User: Here is a 63-residue minibinder designed against the chemotaxis protein CheW from Planctomycetia.

Target: MTSNNSTAVIDETQTTQYVTFYVGKLLIGLPIDQVQEINRHFDVTQVPHADASIRGVINLRGEVVSVLDLPKILGFGPAEVTRTSRNVIIHHLGERIGLIVDDIADILPIPKNEIRIAPANVKGVEGRFFRGVYTTNTQIAVILDVSETLATDSNASQT

Starting design: MSLSYEEKYEKFKKKYEKYIKETKDKEKKKLYLRIVIGMFDDDDPDMIEIYKKLLKRVEEEFQ

Backbone model:
Amino acid sequence: MTSNNSTAVIDETQTTQYVTFYVGKLLIGLPIDQVQEINRHFDVTQVPHADASIRGVINLRGEVVSVLDLPKILGFGPAEVTRTSRNVIIHHLGERIGLIVDDIADILPIPKNEIRIAPANVKGVEGRFFRGVYTTNTQIAVILDVSETLATDSNASQT
Amino acid sequence: MSLSYEEKYEKFKKKYEKYIKETKDKEKKKLYLRIVIGMFDDDDPDMIEIYKKLLKRVEEEFQ
């Protein structure tokens, strides 16, 4: 009737590959299946009245893609584009979104059962931006909650 | 210009193959190629040619 034992064991040990990248000193990851490409297209078109977290839009092969200033959202200040900067294009809830990051790291295999609840603060960033954290002897990688980055409340004197 | 085409090809291929060794899914292999090219200089003509070559190999593998 049910095969709970075999399914539970497999799901608990299954690894997922994460594309990882830096914003400041923070190592951030996203599931590789959520990432569509990585490029260096930073020549955005400004969008009047857009949320302050939106840097602008780009035309990516005929599709308009909003580009978020992830360093700004996470509290590091506006992104400073350098030679190592990248635009990480992700798919989120039927939309394509660009995330400006400071440097690409690597693709990191993470076992599902080793992702812990994110603490309230990771390296000066509020834990609400993360779905979880993966810690090894040498590094901490946080898993980005894209919905929280999009839901950033720019309520400073909006009302 | 510090690397030859062959050196770029081997670095790209080595990184790419590391990521696909556990998948037989054509679309996942193509996705990994698009991600890996972004980890290199994606406007370098050599890297573009390497990407196209490996993409064609993936397409032929699944015909």
């Amino acid at each position: 009737m049910t095969s709970n034992n075999s399914t539970a064991v497999i799901d608990e040990t299954q690894t997922t590959q994460y594309v990882t990248f830096y914003v400041g000193k923070l190592l951030i990851g996203l599931p590789i299946d959520q990432v569509q490409e990585i490029n260096r297209h930073f020549d955005v078109t400004q969008v009047p009245h857009a949320d302050a977290s939106i840097r602008g839009v780009i035309n990516l092969r005929g599709e308009v893609v909003s580009v978020l200033d992830l360093p700004k959202i996470l509290g590091f200040g506006p992104a400073e584009v350098t030679r190592t900067s990248r635009n990480v294009i992700i798919h989120h809830l039927g939309e394509r979104i660009g995330l400006i990051v400071d440097d690409i790291a690597d693709i990191l295999p993470i076992p599902k059962n080793e992702i812990r609840i994110a603490p309230a603060n990771v390296k000066g960033v509020e834990g609400r931006f993360f779905r979880g954290v993966y810690t090894t002897n040498t590094q901490i990688a946080v898993i980005l909650d894209v919905s929280e980055t999009l839901a950033t409340d720019s309520n400073a004197s909006q009302t | 210009m510090s690397l030859s085409y062959e050196e770029k090809y081997e670095k790209f291929k080595k990184k790419y193959e590391k990521y696909i060794k556990e998948t037989k899914d054509k679309e996942k292999k193509k996705l990994y190629l698009r991600i890996v090219i972004g980890m290199f200089d994606d406007d370098d003509p050599d890297m573009i040619e390497i990407y196209k070559k490996l993409l064609k190999r993936v397409e032929e593998e699944f015909q």

How does it sit on CheW?

Expert: All structures and binding effects described here are computed, not measured. The binder's second helix lies against a site made mostly of strands. Its Leu31, Tyr32, Ile35 and Met39 cover a patch that includes target Val19, Ile32, Val35, Gln36, Ile104 and Ile107, while the backbone of its Gly38 hydrogen-bonds to target Arg86. From the first helix, Lys15, Lys18 and Tyr19 make polar contacts with target Asp106. In a binder loop, Asp41 and Asp43 form salt bridges with target Arg40.

User: With that as the baseline, what do R34S and F40L do together?

Expert: Predicted affinity is about unchanged, so the baseline stays. Both original side chains, on the second helix, only graze CheW. Ser34 still brushes target Ile38, and Leu40 makes no lasting contact. The binder shifts, gaining packing around its Leu31 but losing both lysine salt bridges to target Asp106, changes that may offset each other.

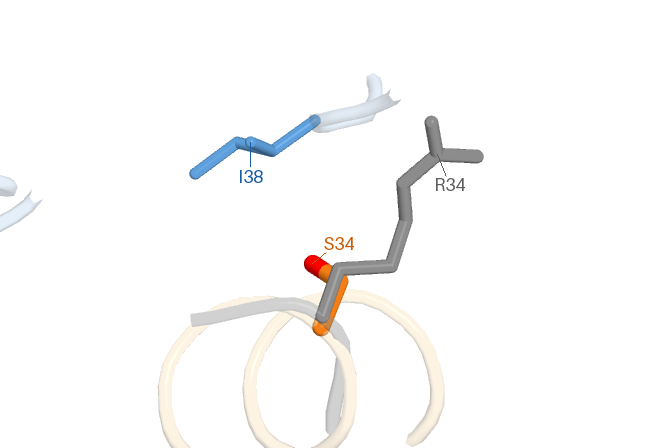
R34S beside target Ile38, with the old binder laid onto the new pose, the old side chain gray, the new one orange and the target blue. In every panel, a dashed line is a polar contact in that particular model; the text follows the consensus of the predictions, so the two can differ.

User: What about L31F with M39Q?

Expert: This variant ranks lower. In the baseline, Leu31 rests on target Gln36, and Met39 on target Ile104 and Ile107, but the variant cannot be placed reliably. A bulky ring at 31 or a polar amide at 39 could be responsible; the pair doesn't separate them.

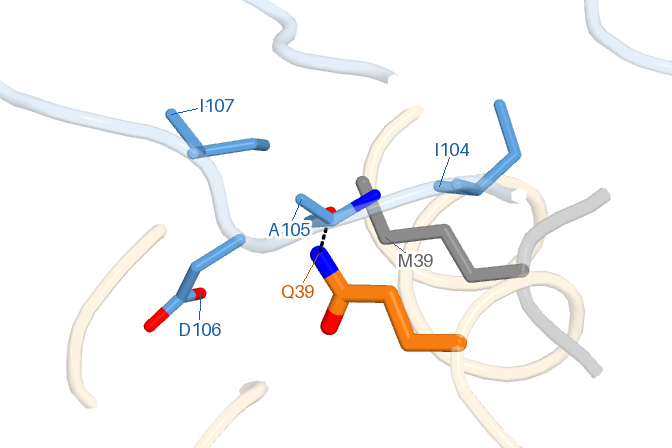
M39Q with target Ile104, Ala105, Asp106 and Ile107.

User: How does I35K fare?

Expert: Predicted affinity decreases sharply. Binder Ile35 sits against target Val19, Ile32 and Val35, and with lysine no dependable binding arrangement emerges. The likely cause is the cost of burying a charge among hydrophobic side chains.

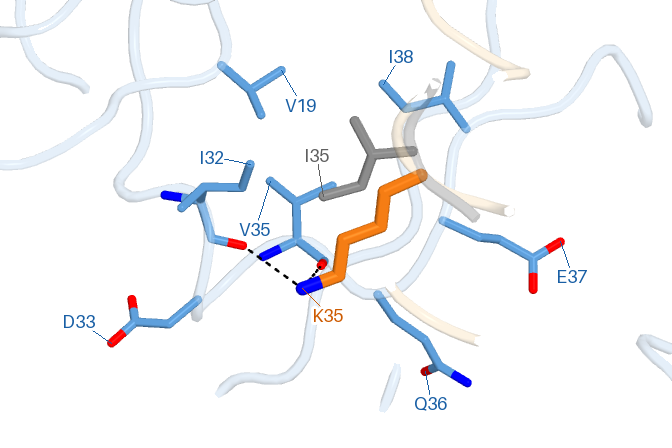
I35K among target residues including Val19, Ile32 and Val35.

User: And Y19E?

Expert: It is expected to reduce affinity. Binder Tyr19 hydrogen-bonds to target Asp106 and leans on target Ile107, whereas the variant's placement is uncertain. Glutamate removes the ring and probably brings a repelling negative charge near that aspartate.

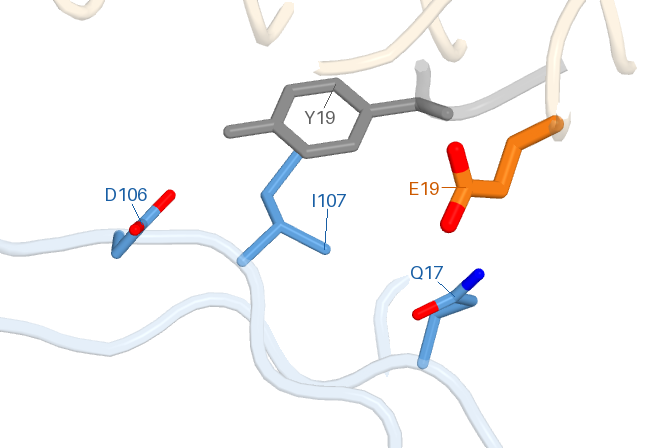
Y19E with target Gln17, Asp106 and Ile107.

User: What happens with K13E?

Expert: The ranking hardly moves, and the starting design remains the baseline. Neither lysine nor glutamate at this first-helix position holds a contact with CheW, which may be why the charge reversal is tolerated.

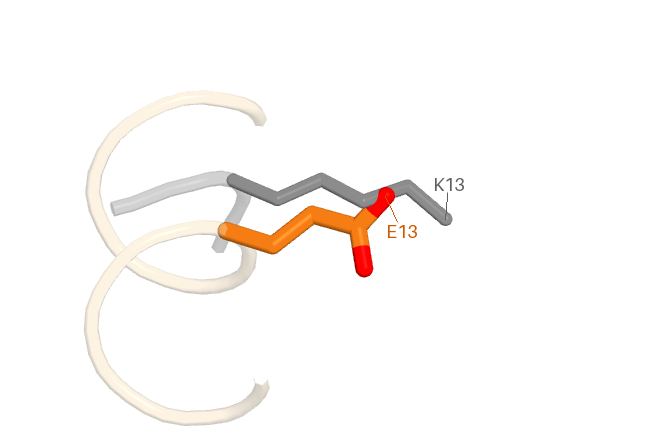
K13E, with no target residue close enough to draw.

User: What does L31H do?

Expert: Predicted affinity increases, and this variant becomes the baseline. Where leucine lies against target Gln36, histidine touches target Ile32 and hydrogen-bonds to the backbone of target Val35. A ring that can both pack and hydrogen-bond plausibly suits this spot, where a hydrophobic side chain adjoins accessible backbone.

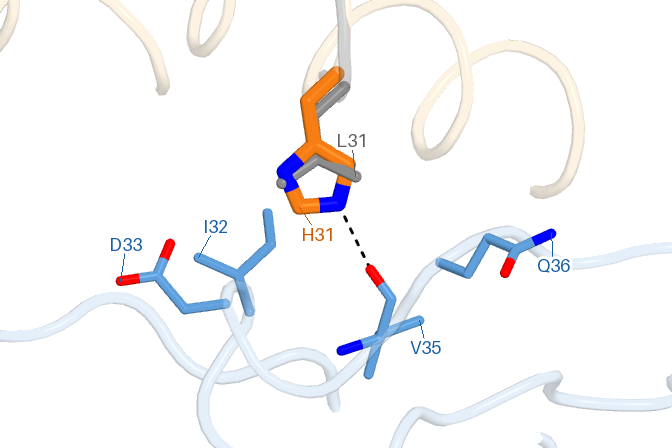
L31H with target Ile32, Asp33, Val35 and Gln36.

User: How does G38N compare with that baseline?

Expert: It ranks about level and isn't kept. Glycine's backbone hydrogen bond to target Arg86 gives way to asparagine contacting target Ile38 and bonding to its backbone. Other contacts appear, including a salt bridge from binder Lys28 to target Asp33, yet they bring no net predicted gain.

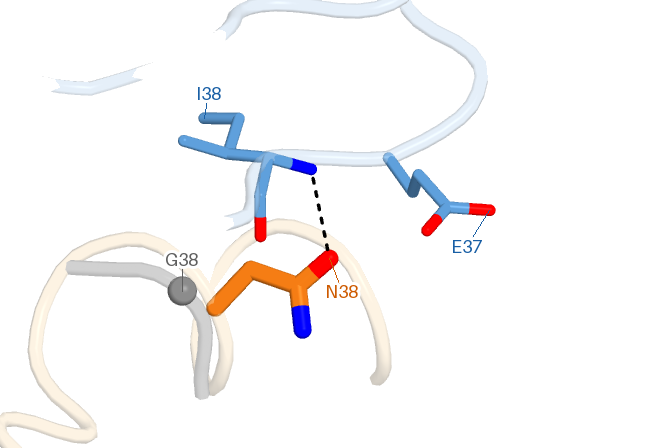
G38N with target Glu37 and Ile38.

User: And G38K, at the same position?

Expert: That is expected to be a weaker binder. Lysine also trades the bond to target Arg86 for contacts with target Ile38, but now binder Ile35 loses target Val35, and binder Met39 loses target Ile104. Since asparagine is tolerated, lysine's length or charge may be what unsettles the neighboring packing.

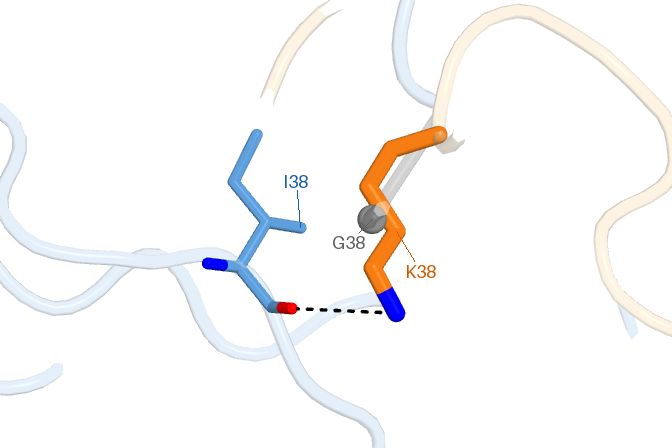
G38K beside target Ile38.

User: What comes of E22K plus T23V?

Expert: The pair ranks higher, and both edits join the baseline. In this binder loop, Glu22 only skims target Thr15 and Gln17, while Thr23 and both new residues make no persistent contact. Elsewhere, binder Tyr19 gains packing against target Asp106, and binder Tyr32 against target Ile107, though some salt bridges go. The effect may be indirect, and neither edit can be credited alone.

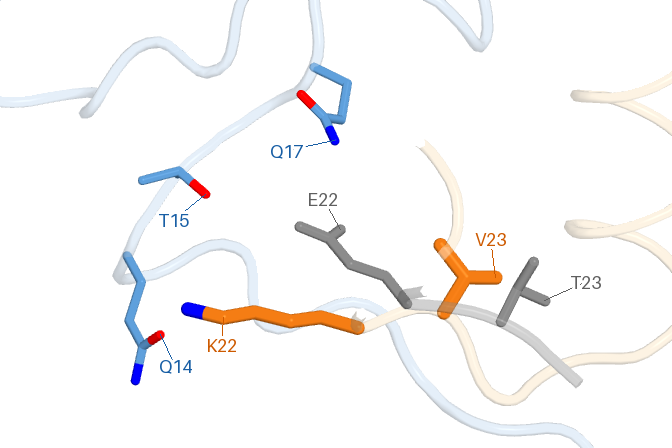
E22K and T23V with target Gln14, Thr15 and Gln17.

User: What about K24Q, in the same loop?

Expert: Predicted affinity holds roughly steady, so the baseline keeps Lys24. Neither side chain engages CheW consistently, and the contacts that shift elsewhere make no clear difference.

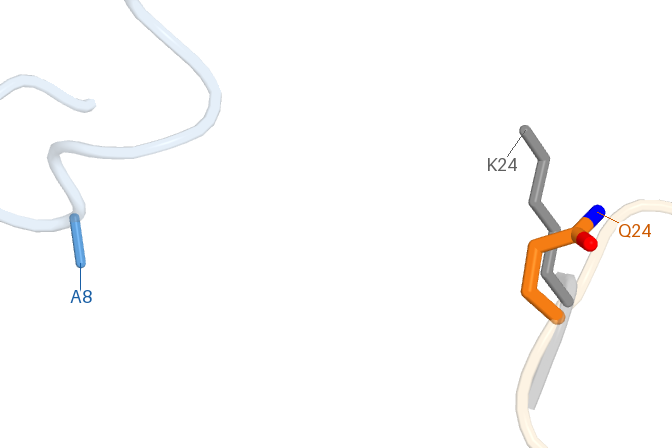
K24Q with target Ala8.

User: What if H31L puts leucine back?

Expert: The variant ranks lower, so His31 stays. Leucine returns to target Gln36, giving up histidine's contact with target Ile32 and its bond to the backbone of target Val35. Binder Lys18 also loses its salt bridge to target Asp106, although binder Lys15 gains one. Histidine's contacts appear useful in this baseline.

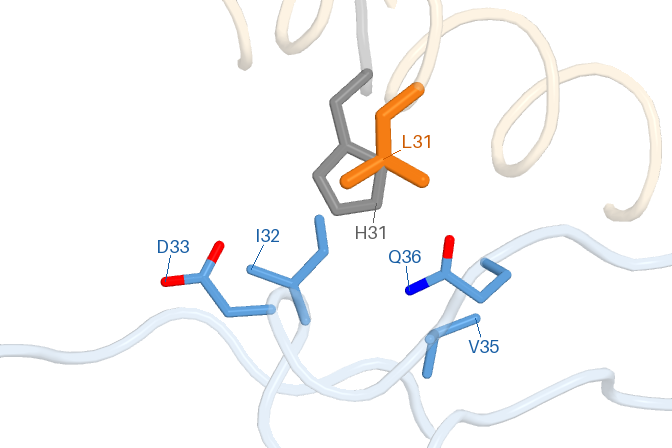
H31L with target Ile32, Asp33, Val35 and Gln36.

User: How does D41E turn out?

Expert: Predicted affinity decreases. Binder Asp41 forms a salt bridge with target Arg40, while Glu41 instead makes a backbone hydrogen bond to target Arg86. The charge is the same, so the extra methylene probably spoils the geometry of the pairing.

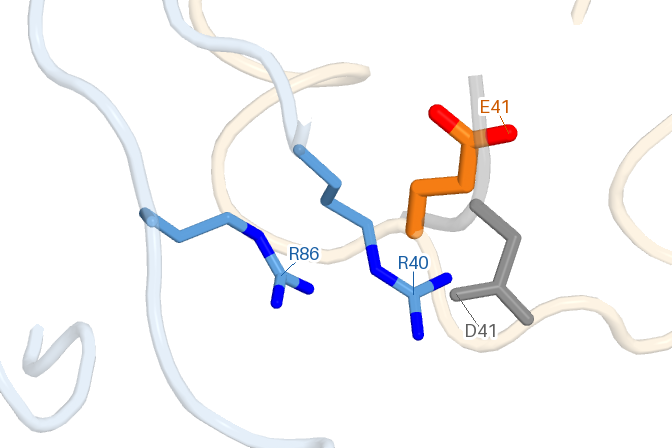
D41E with target Arg40 and Arg86.

User: And Y32F together with M39R?

Expert: This variant is expected to be a much weaker binder. Phe32 keeps tyrosine's contact with target Ile32 but exchanges target Ile107 for Gln17. Arg39 gains a salt bridge to target Asp106 yet also lets go of Ile107, and binder Lys18 loses its own bridge to that aspartate. Poorer hydrophobic cover and competition for the charge could explain the drop, though neither edit is isolated.

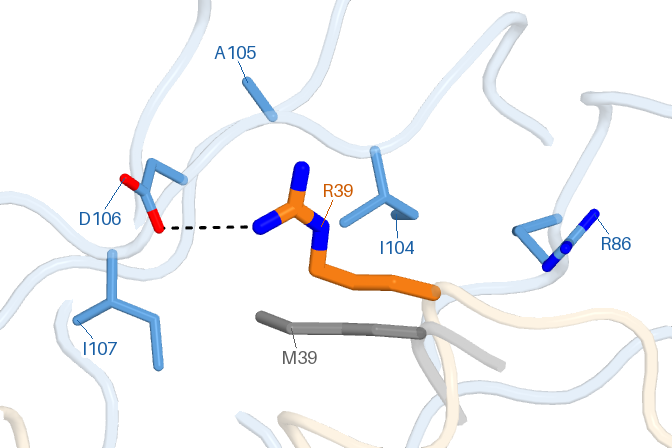
M39R with target Arg86, Ile104, Ala105, Asp106 and Ile107.

User: What is the effect of D43Q?

Expert: It is expected to enhance affinity and is carried forward. The salt bridge to target Arg40 becomes a hydrogen bond, and binder Met39 gains contact with target Asp106. With Asp41 and Asp42 alongside, a neutral amide may ease charge crowding in the binder's loop while still engaging the arginine.

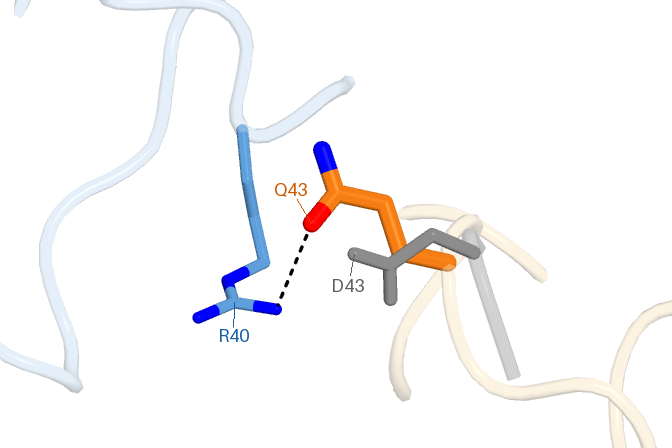
D43Q beside target Arg40.

User: What does H31L do on this baseline?

Expert: Here it ranks higher, and Leu31 enters the baseline. The local exchange is as before: contacts with target Ile32 and Val35 give way to Gln36. This time, however, binder Lys28 pairs with target Asp33, and binder Arg34 and Gln43 hydrogen-bond to the backbones of target Gln36 and Arg40, respectively. Only D43Q distinguishes the two backgrounds, suggesting that the loop influences how the helix settles.

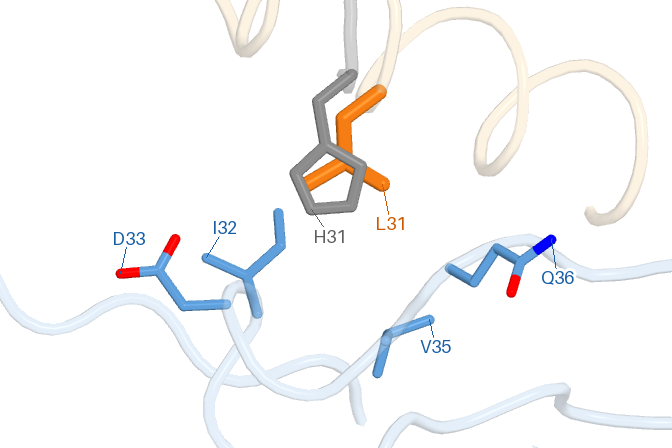
H31L with target Ile32, Asp33, Val35 and Gln36.

User: How about D41Y?

Expert: Predicted affinity decreases steeply. Tyrosine loses aspartate's packing and salt bridge with target Arg40, making a backbone hydrogen bond to target Arg86 instead. Neighboring binder Phe40 and Asp42 lose contacts too. Together with D41E, this suggests that both short length and negative charge matter here.

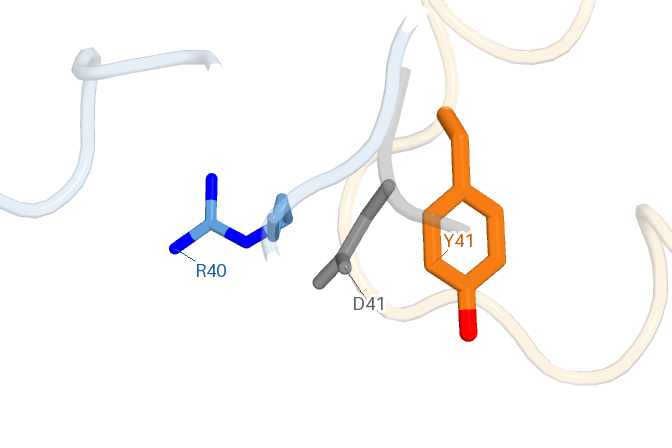
D41Y beside target Arg40.

User: Which design ranks highest overall?

Expert: The one carrying E22K, T23V and D43Q, with position 31 back at its original leucine. It ranks far above the start, and its interface is predicted with confidence.

Final design: MSLSYEEKYEKFKKKYEKYIKKVKDKEKKKLYLRIVIGMFDDQDPDMIEIYKKLLKRVEEEFQ

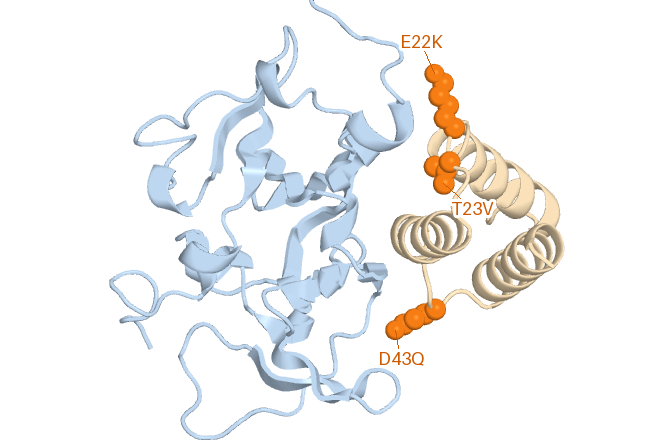
The final complex, with the target pale blue, the binder pale orange and side chains that differ from the start as orange spheres.

User: So what does this target want from a binder?

Expert: The predictions favor a hydrophobic center, with binder Ile35 against target Ile32 and Val35, and binder Met39 against target Ile104 and Ile107, flanked by binder Tyr19 and Tyr32. Support for Tyr32 and Met39 is less direct, since they change only in paired edits. Around that center, they favor binder Lys18 and Tyr19 meeting target Asp106, and a short acidic Asp41 with a neutral, polar Gln43 facing target Arg40.

They disfavor lysine at binder positions 35 and 38, glutamate at 19, larger replacements for Asp41, and possibly polar or charged residues at 39. Binder Lys22 and Val23 are favored as a pair without holding the target directly. At position 31, the preference between leucine and histidine depends on the rest of the binder, so it is worth rechecking after other edits.